A minibinder against a bacterial polyketide cyclase

The target is a polyketide cyclase from an Anaerolineaceae bacterium.

Target sequence: MGELQMIKFDYQFTTSASPQEVFDLFTNPTKGPEWRESAVSAEWTSDPPHGVGSTIKSLDKILGREIANTQEVTAWDPPTKNGFKGASGPMSFELTATFEAHDNGTKATITVQAESGGLFKIAENLFAKQMEKQVVADMAGLKRVLES

Starting binder, 94 residues: SELSEEEEAYNREQLALGLIDALIEEAIEDLDLDEEITDEDELVERMKNADSDKYDEVKEAVMEQLGLDEDEAEEWIRKNAVRVYQEVREERRR

Modelled complex:
């Protein structure tokens, strides 16, 4: 106790969709429920044009419970890069996504860094495991939508 | 953008319920899903018997999240465990 815990993981996938197509779907919060099973709702809370500093409010399922979260865009370089930071339950996180042209489609790389807001270690482990599983499932959903 | 104080309090309660969900998911490995437990004390004892260290850690997290002392957290877990258990059973039966 007394030290912040940092959790880091990466995930990569490929899709036949172009980088612009991936970027557009990934970054539109109102489309989130179409591909993320944990996404109940999400909307911009800042005015367009959207970019670094834009804000989002969302309702997401975490450990079977609906949790309200906020996010702020930290990188916006269409079609190749998006980033945002926010909360996922007691965890604060930052996510960076890159979309590189690859074999007439896209290679996507998702990097997540997260740290707890003071929960005991078992609670941190449970939330970290859930977050990693959810990112993997979300990316499978994104790929499915892009390729349908 | 920031969550309101009311939204933050709602989130803390929901996260505490999620921790109970996780304990029940572990305890269910020892439970017959065809057998329904409706007694709060029996369910809590099963959760403790499945993994008492994890139970204690979740109790401490509930104390911190909800600003409860140990006795209050025990009571809160006891009152909410059966409801969360029923939700877990319903999800698994689908």
């Amino acid at each position: 106790m007394g030290e912040l815990q940092m959790i880091k993981f990466d995930y990569q996938f490929t899709t036949s969709a172009s980088p612009q197509e991936v970027f557009d779907l990934f970054t539109n919060p109102t489309k989130g429920p179409e591909w993320r099973e944990s996404a109940v709702s999400a909307e911009w809370t800042s005015d367009p044009p959207h970019g670094v500093g834009s804000t989002i409010k969302s309702l997401d399922k975490i450990l079977g419970r609906e949790i309200a979260n906020t996010q702020e865009v930290t990188a916006w370089d269409p079609p190749t890069k998006n980033g945002f930071k926010g909360a996922s339950g007691p965890m604060s996180f930052e996510l960076t996504a890159t979309f590189e042209a690859h074999d007439n489609g896209t290679k996507a790389t998702i990097t997540v860094q997260a740290e707890s807001g003071g929960l005991f270690k078992i609670a941190e482990n449970l939330f970290a495991k859930q977050m990693e599983k959810q990112v993997v499932a979300d990316m499978a959903g994104l790929k499915r939508v892009l390729e349908s | 953008s920031e969550l309101s104080e009311e939204e933050e309090a709602y989130n803390r309660e929901q996260l505490a319920l999620g921790l109970i969900d996780a304990l029940i998911e572990e305890a269910i490995e020892d439970l017959d899903l065809d057998e329904e437990i409706t007694d709060e004390d029996e369910l809590v004892e099963r959760m403790k018997n499945a993994d008492s260290d994890k139970y204690d850690e979740v109790k401490e997290a509930v104390m911190e999240q909800l600003g409860l002392d140990e006795d209050e957290a025990e009571e809160w877990i006891r009152k909410n465990a059966v409801r969360v258990y029923q939700e877990v059973r319903e999800e698994r039966r689908r």

The target's site combines strands bearing Lys57, Arg65 and Ile67, a loop around Pro90, and a hydrophobic helical stretch from Leu119 to Phe127. The binder meets it mainly through its first helix. All structures and outcomes are computed, so every statement about binding is a prediction and not a measurement. Each design makes replacements in the parent, the best binder so far.

The first design is Glu8Leu/Gln14Glu, both in helix 1. Glu8 has no steady partner, while Gln14 lies against target Arg65 and Ile67. The modelled interface improves, and this design becomes the parent. Glu14 forms a salt bridge with Arg65, Leu8 grazes target Ser88 and Gly89, and binder Leu3 and Asn11 also reach Ser88. The new charge pair is a plausible cause, though neither replacement is tested alone.

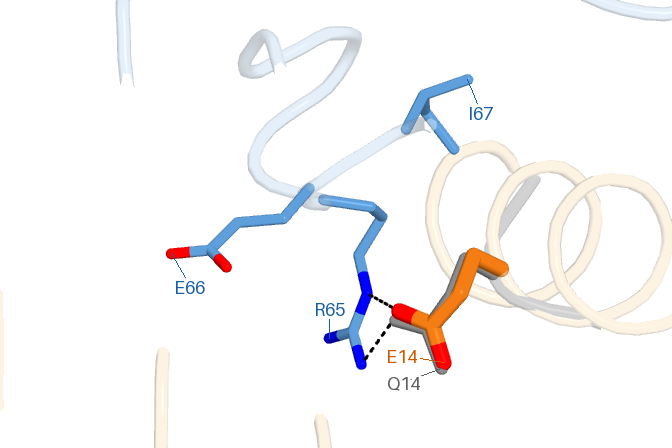
Gln14Glu beside target Arg65, Glu66 and Ile67, with the old side chain gray, the new one orange and the target blue. Throughout, dashed lines are the polar contacts of just the one model drawn; the text counts only contacts that most of the models share.

Glu7Arg/Leu17Arg/Gln65Lys alters a salt bridge to target Lys57 and packing against target Arg65 and Phe120, respectively. It is expected to reduce affinity sharply. No reliable pose emerges, perhaps because both new arginines would face positive charges.

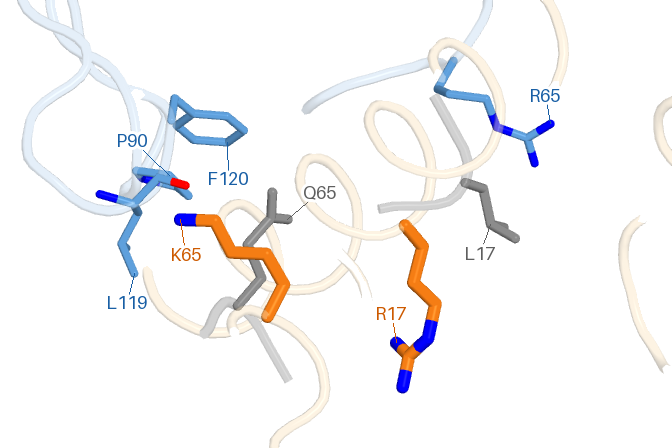
Gln65Lys and Leu17Arg, overlaid on the parent's pose, with target Arg65, Leu119 and Phe120.

In Leu3Thr/Tyr10Ile/Glu60Phe, the original loop leucine rests on target Ala68, Asn69, Thr70 and Ser88, the tyrosine hydrogen-bonds to the backbone of target Glu66, and the glutamate touches target Ile122. The set is predicted to be strongly deleterious. The binder cannot be placed with confidence, so no contacts are available to explain why.

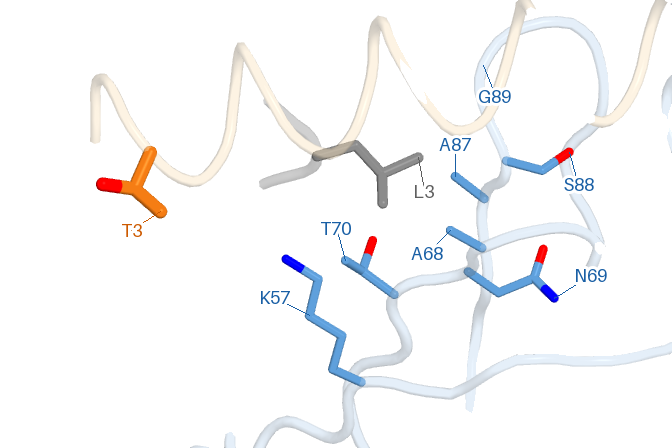
Leu3Thr, overlaid on the parent's pose, with target Ala68, Thr70 and Ser88.

Tyr10Arg/Asp21Arg/Glu64Leu changes the same tyrosine and two marginal contacts: Asp21 brushes target Leu63, and Glu64, in helix 3, brushes target Gly118 and Leu119. The combination is expected to enhance affinity and is carried forward into the new parent. Arg10 keeps the backbone bond, Arg21 settles against target Gly64, and Leu64 meets Leu119. Pairing two leucines probably buries nonpolar surface better than a carboxylate can, although the arginines may contribute.

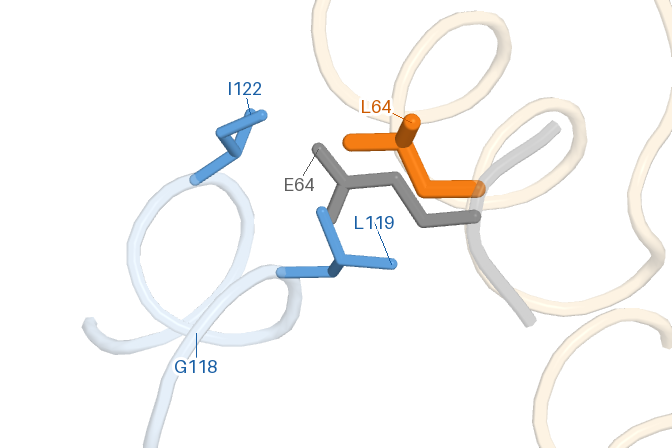
Glu64Leu with target Gly118, Leu119 and Ile122.

Leu17Asp/Glu87Gln involves two partners of target Arg65: Leu17 leans on it, and Glu87 forms a salt bridge from helix 4. The modelled interface deteriorates. Asp17 hardly reaches the arginine, and Gln87 has no lasting contact. A nearby negative charge apparently cannot make up for the lost packing and ion pair.

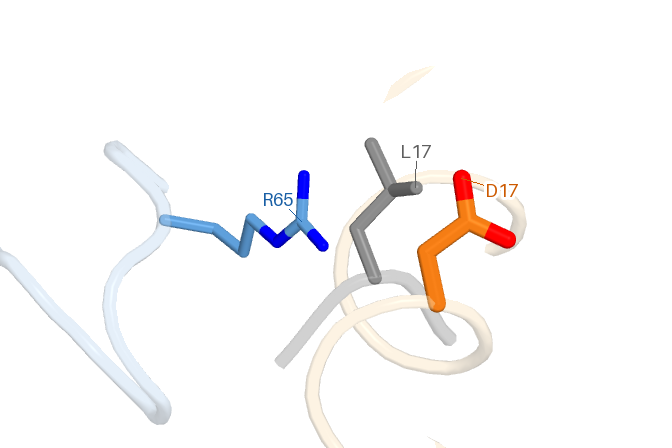
Leu17Asp with target Arg65.

Next is Asn11Gln/Arg21Asp/Glu87Arg. Asn11 touches target Ile67 and hydrogen-bonds to the target backbone at Ala68 and Ser88, while the other two engage target Gly64 and Arg65. The design is expected to hurt badly. The pose shifts and Gln11 bonds to target Gly89 instead. Asp21 gains a salt bridge to Arg65 as position 87 loses its own. The longer amide may fit the backbone less well, and the charge reversal at 87 may add to the cost.

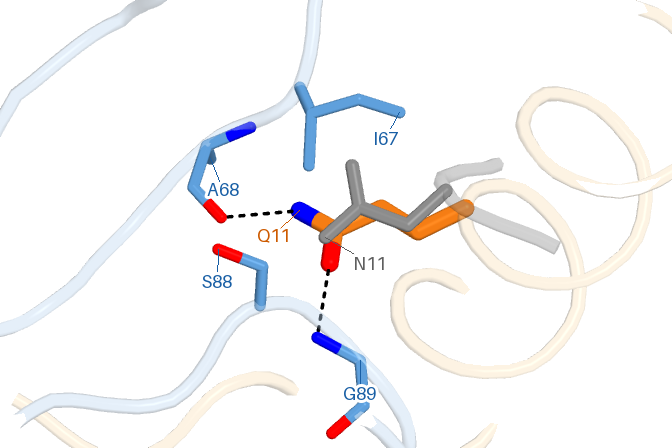
Asn11Gln with target Ile67, Ala68, Ser88 and Gly89.

Leu3Met/Ala22Gly/Leu64Ile replaces the loop leucine on target Ala68, Thr70 and Ser88, the alanine on target Leu126, and the leucine on target Leu119. Predicted affinity falls steeply. Met3 loses Thr70, Gly22 scarcely meets Leu126, and Ile64 moves to target Ile122. Shape seems to matter in these contacts, and glycine may also loosen helix 1.

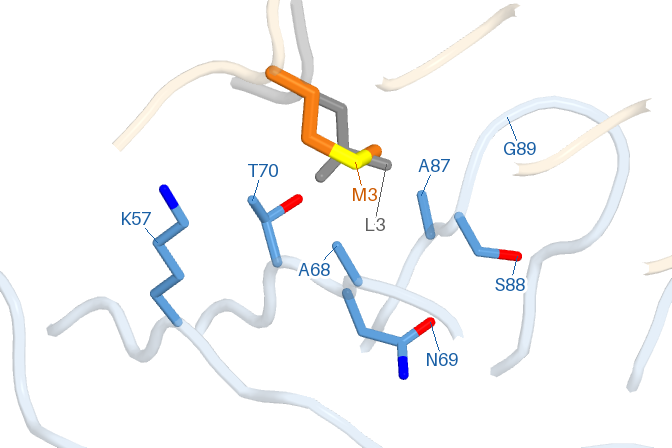
Leu3Met with target Ala68, Thr70 and Ser88.

In Glu2Asn/Leu19Asp/Glu57Asp, the old Leu19 sits among target Ala123, Leu126 and Phe127, while Glu2 skims target Thr70 and Glu57 touches target Ile122. The changes are predicted to be highly deleterious, and no dependable pose is found. Burying a carboxylate in the hydrophobic patch is a likely cause.

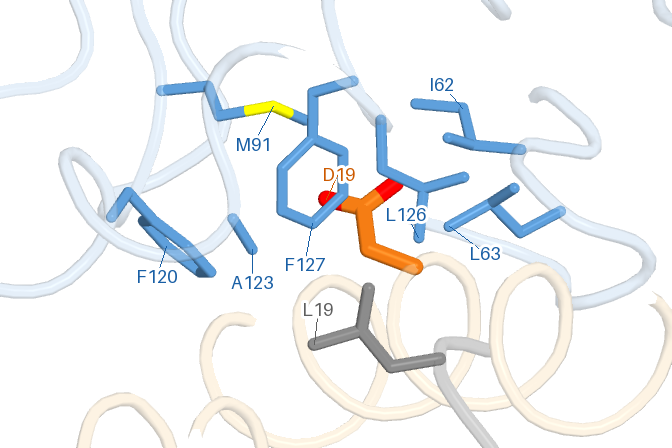
Leu19Asp, overlaid on the parent's pose, with target Ala123, Leu126 and Phe127.

Asn11Gln/Ala27Phe/Leu64Glu changes the backbone-bonding asparagine, an alanine with no steady partner, and the leucine on target Leu119. The modelled interface deteriorates greatly. In a shifted pose, Gln11 bonds to target Ala68 but not Ser88, Glu64 lies on target Phe120, Phe27 finds no partner, and binder Leu3 loses its packing. Glutamine again accompanies a shift, which suggests that amide length matters.

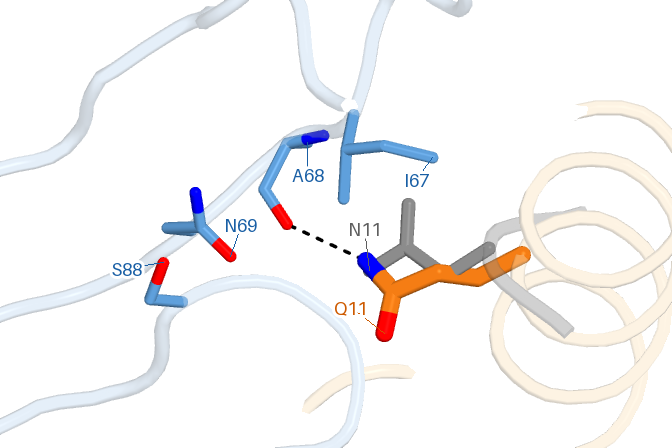
Asn11Gln with target Ile67, Ala68, Asn69 and Ser88.

Leu15Thr/Glu57Asp/Arg83Lys replaces a leucine surrounded by target Ile62, Ile67, Pro90, Met91, Phe120 and Phe127. Glu57 touches target Ile122, and Arg83 lies near the like-charged target Arg65. The design is expected to reduce affinity greatly. The pose shifts and Thr15 retains only Pro90 and Phe127, while Asp57 keeps its contact and Lys83 has none. Threonine is probably too small and polar for this pocket.

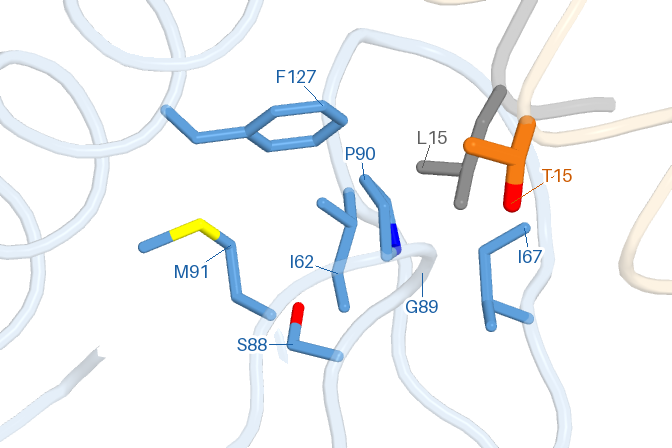
Leu15Thr with target Ile62, Ile67, Pro90, Met91 and Phe127.

Arg12Glu/Ala22Ile/Glu60Phe alters a glancing contact with target Pro90 and packing against target Leu126 and Ile122. It is expected to hurt considerably. Glu12 reaches target Phe120 and Ile22 adds target Leu63 and Gln130, but binder Phe60 and Glu57 leave Ile122, and binder Leu19 leaves target Phe127. The new contacts may come at the expense of better ones.

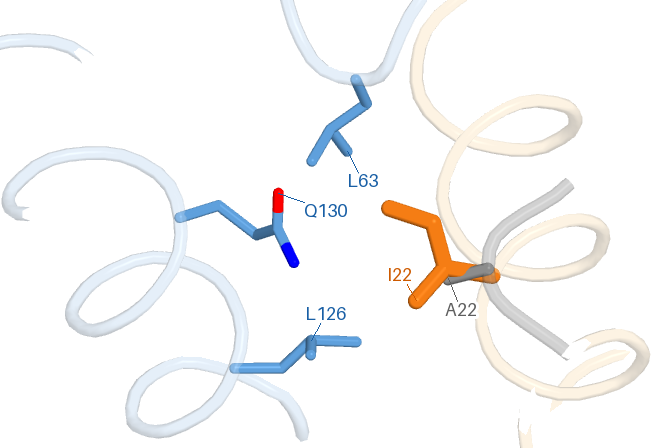
Ala22Ile with target Leu63, Leu126 and Gln130.

Leu19Gln/Glu87His changes the leucine on the target's helical patch and the helix 4 salt bridge to target Arg65. The pair is predicted to be severely deleterious. No trustworthy pose results, suggesting that even an uncharged polar group suits the patch poorly, though removing the acid may also matter.

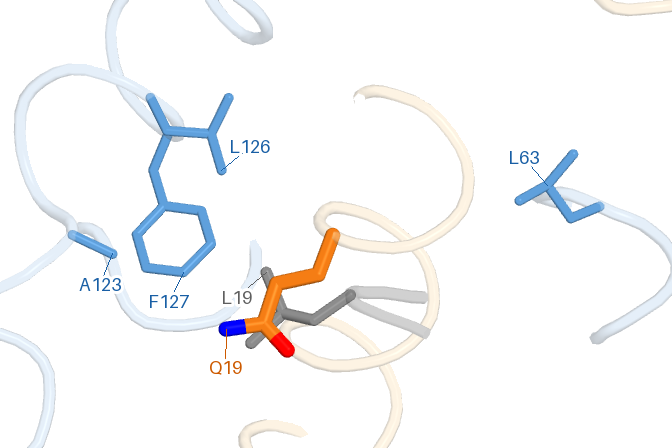
Leu19Gln with target Leu63, Ala123, Leu126 and Phe127.

Leu3Phe/Arg83Asp/Glu87Lys enlarges the loop residue on target Ala68, Thr70 and Ser88 and reverses both helix 4 charges near target Arg65. The modelled interface deteriorates markedly. Phe3 gains target Lys57 and Asn69 but loses Ser88, and neither Asp83 nor Lys87 holds a contact. An acid at 83 apparently cannot stand in for one at 87.

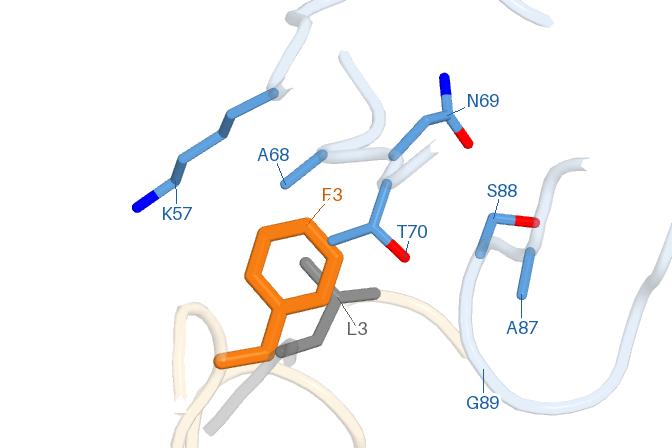
Leu3Phe with target Lys57, Ala68, Asn69, Thr70 and Ser88.

Glu14His/Leu19Met/Leu64Ile replaces the helix 1 salt bridge to target Arg65 and two leucines on the target's helical stretch. A large reduction in affinity is expected. His14 trades the salt bridge for a backbone bond to target Glu66, Met19 exchanges target Leu126 for Phe120, and Ile64 touches target Leu119 and Ile122. Much packing survives, so the lost ion pair is a reasonable suspect.

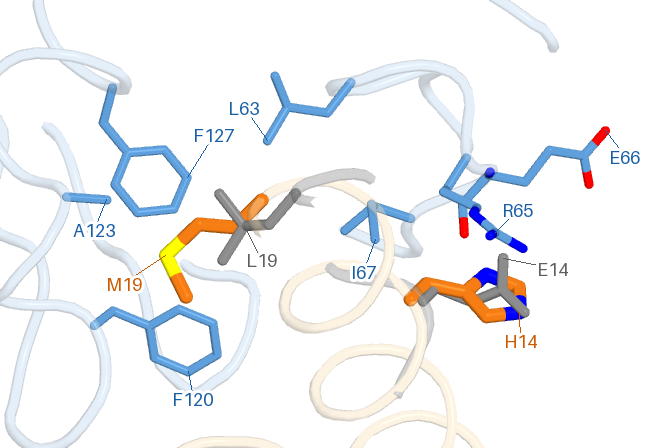
Leu19Met and Glu14His with target Arg65, Glu66, Phe120 and Phe127.

In Glu7Pro/Leu19Pro/Glu57Gln, the original residues engage the target's Lys57, helical patch and Ile122, respectively. The design is expected to hurt greatly. The binder adopts a different pose, with Pro7 disengaged, Pro19 on target Leu126, Phe127 and Gln130, and Gln57 bonded to the target backbone at Gly118 and Phe120. Proline lacks a backbone amide hydrogen, so two of them probably distort helix 1.

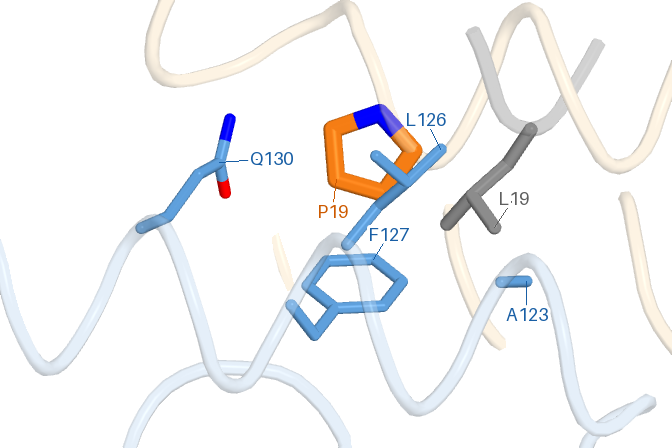
Leu19Pro, with the parent overlaid on the variant's pose, beside target Ala123, Leu126, Phe127 and Gln130.

Leu3His/Leu64Phe puts rings in place of the leucines on target Ala68, Thr70 and Ser88 and on target Leu119. It is predicted to be strongly deleterious. His3 makes no steady contact, Phe64 moves to target Lys121 and Ile122, and binder Glu7 loses its salt bridge. The rings may fit poorly enough to disturb neighbouring contacts.

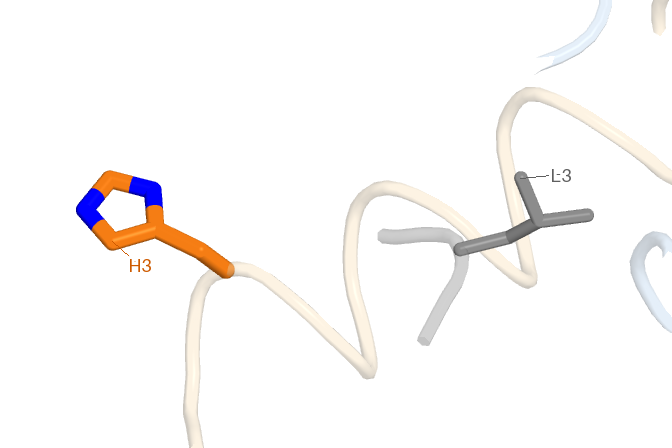
Leu3His, with the parent overlaid on the variant's pose.

The best design overall is Glu8Leu/Tyr10Arg/Gln14Glu/Asp21Arg/Glu64Leu. Its interface is modelled with confidence and is predicted to be far better than the starting one.

Final sequence: SELSEEELARNREELALGLIRALIEEAIEDLDLDEEITDEDELVERMKNADSDKYDEVKEAVMLQLGLDEDEAEEWIRKNAVRVYQEVREERRR

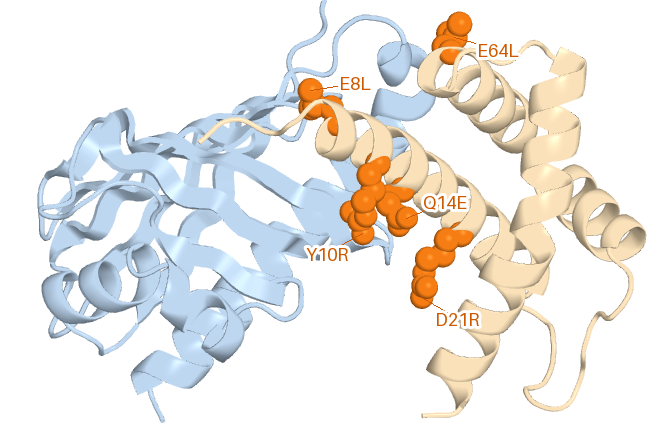
The final complex, with the target pale blue, the binder pale orange and the replaced side chains as orange spheres.

Because replacements always come in groups, preferences at single positions remain inferences. The predictions favor leucines at binder positions 15 and 19 as the hydrophobic centre, supported by Leu3, Leu64 and a small Ala22. Around them they favor Asn11 for bonding to the target backbone, Glu7 opposite target Lys57, and Glu14, Glu87 and a nonpolar Leu17 around target Arg65. They disfavor polar residues in the hydrophobic centre, added positive charge at binder positions 7, 17 and 87, proline or glycine in helix 1, and reshaping side chains that already fit.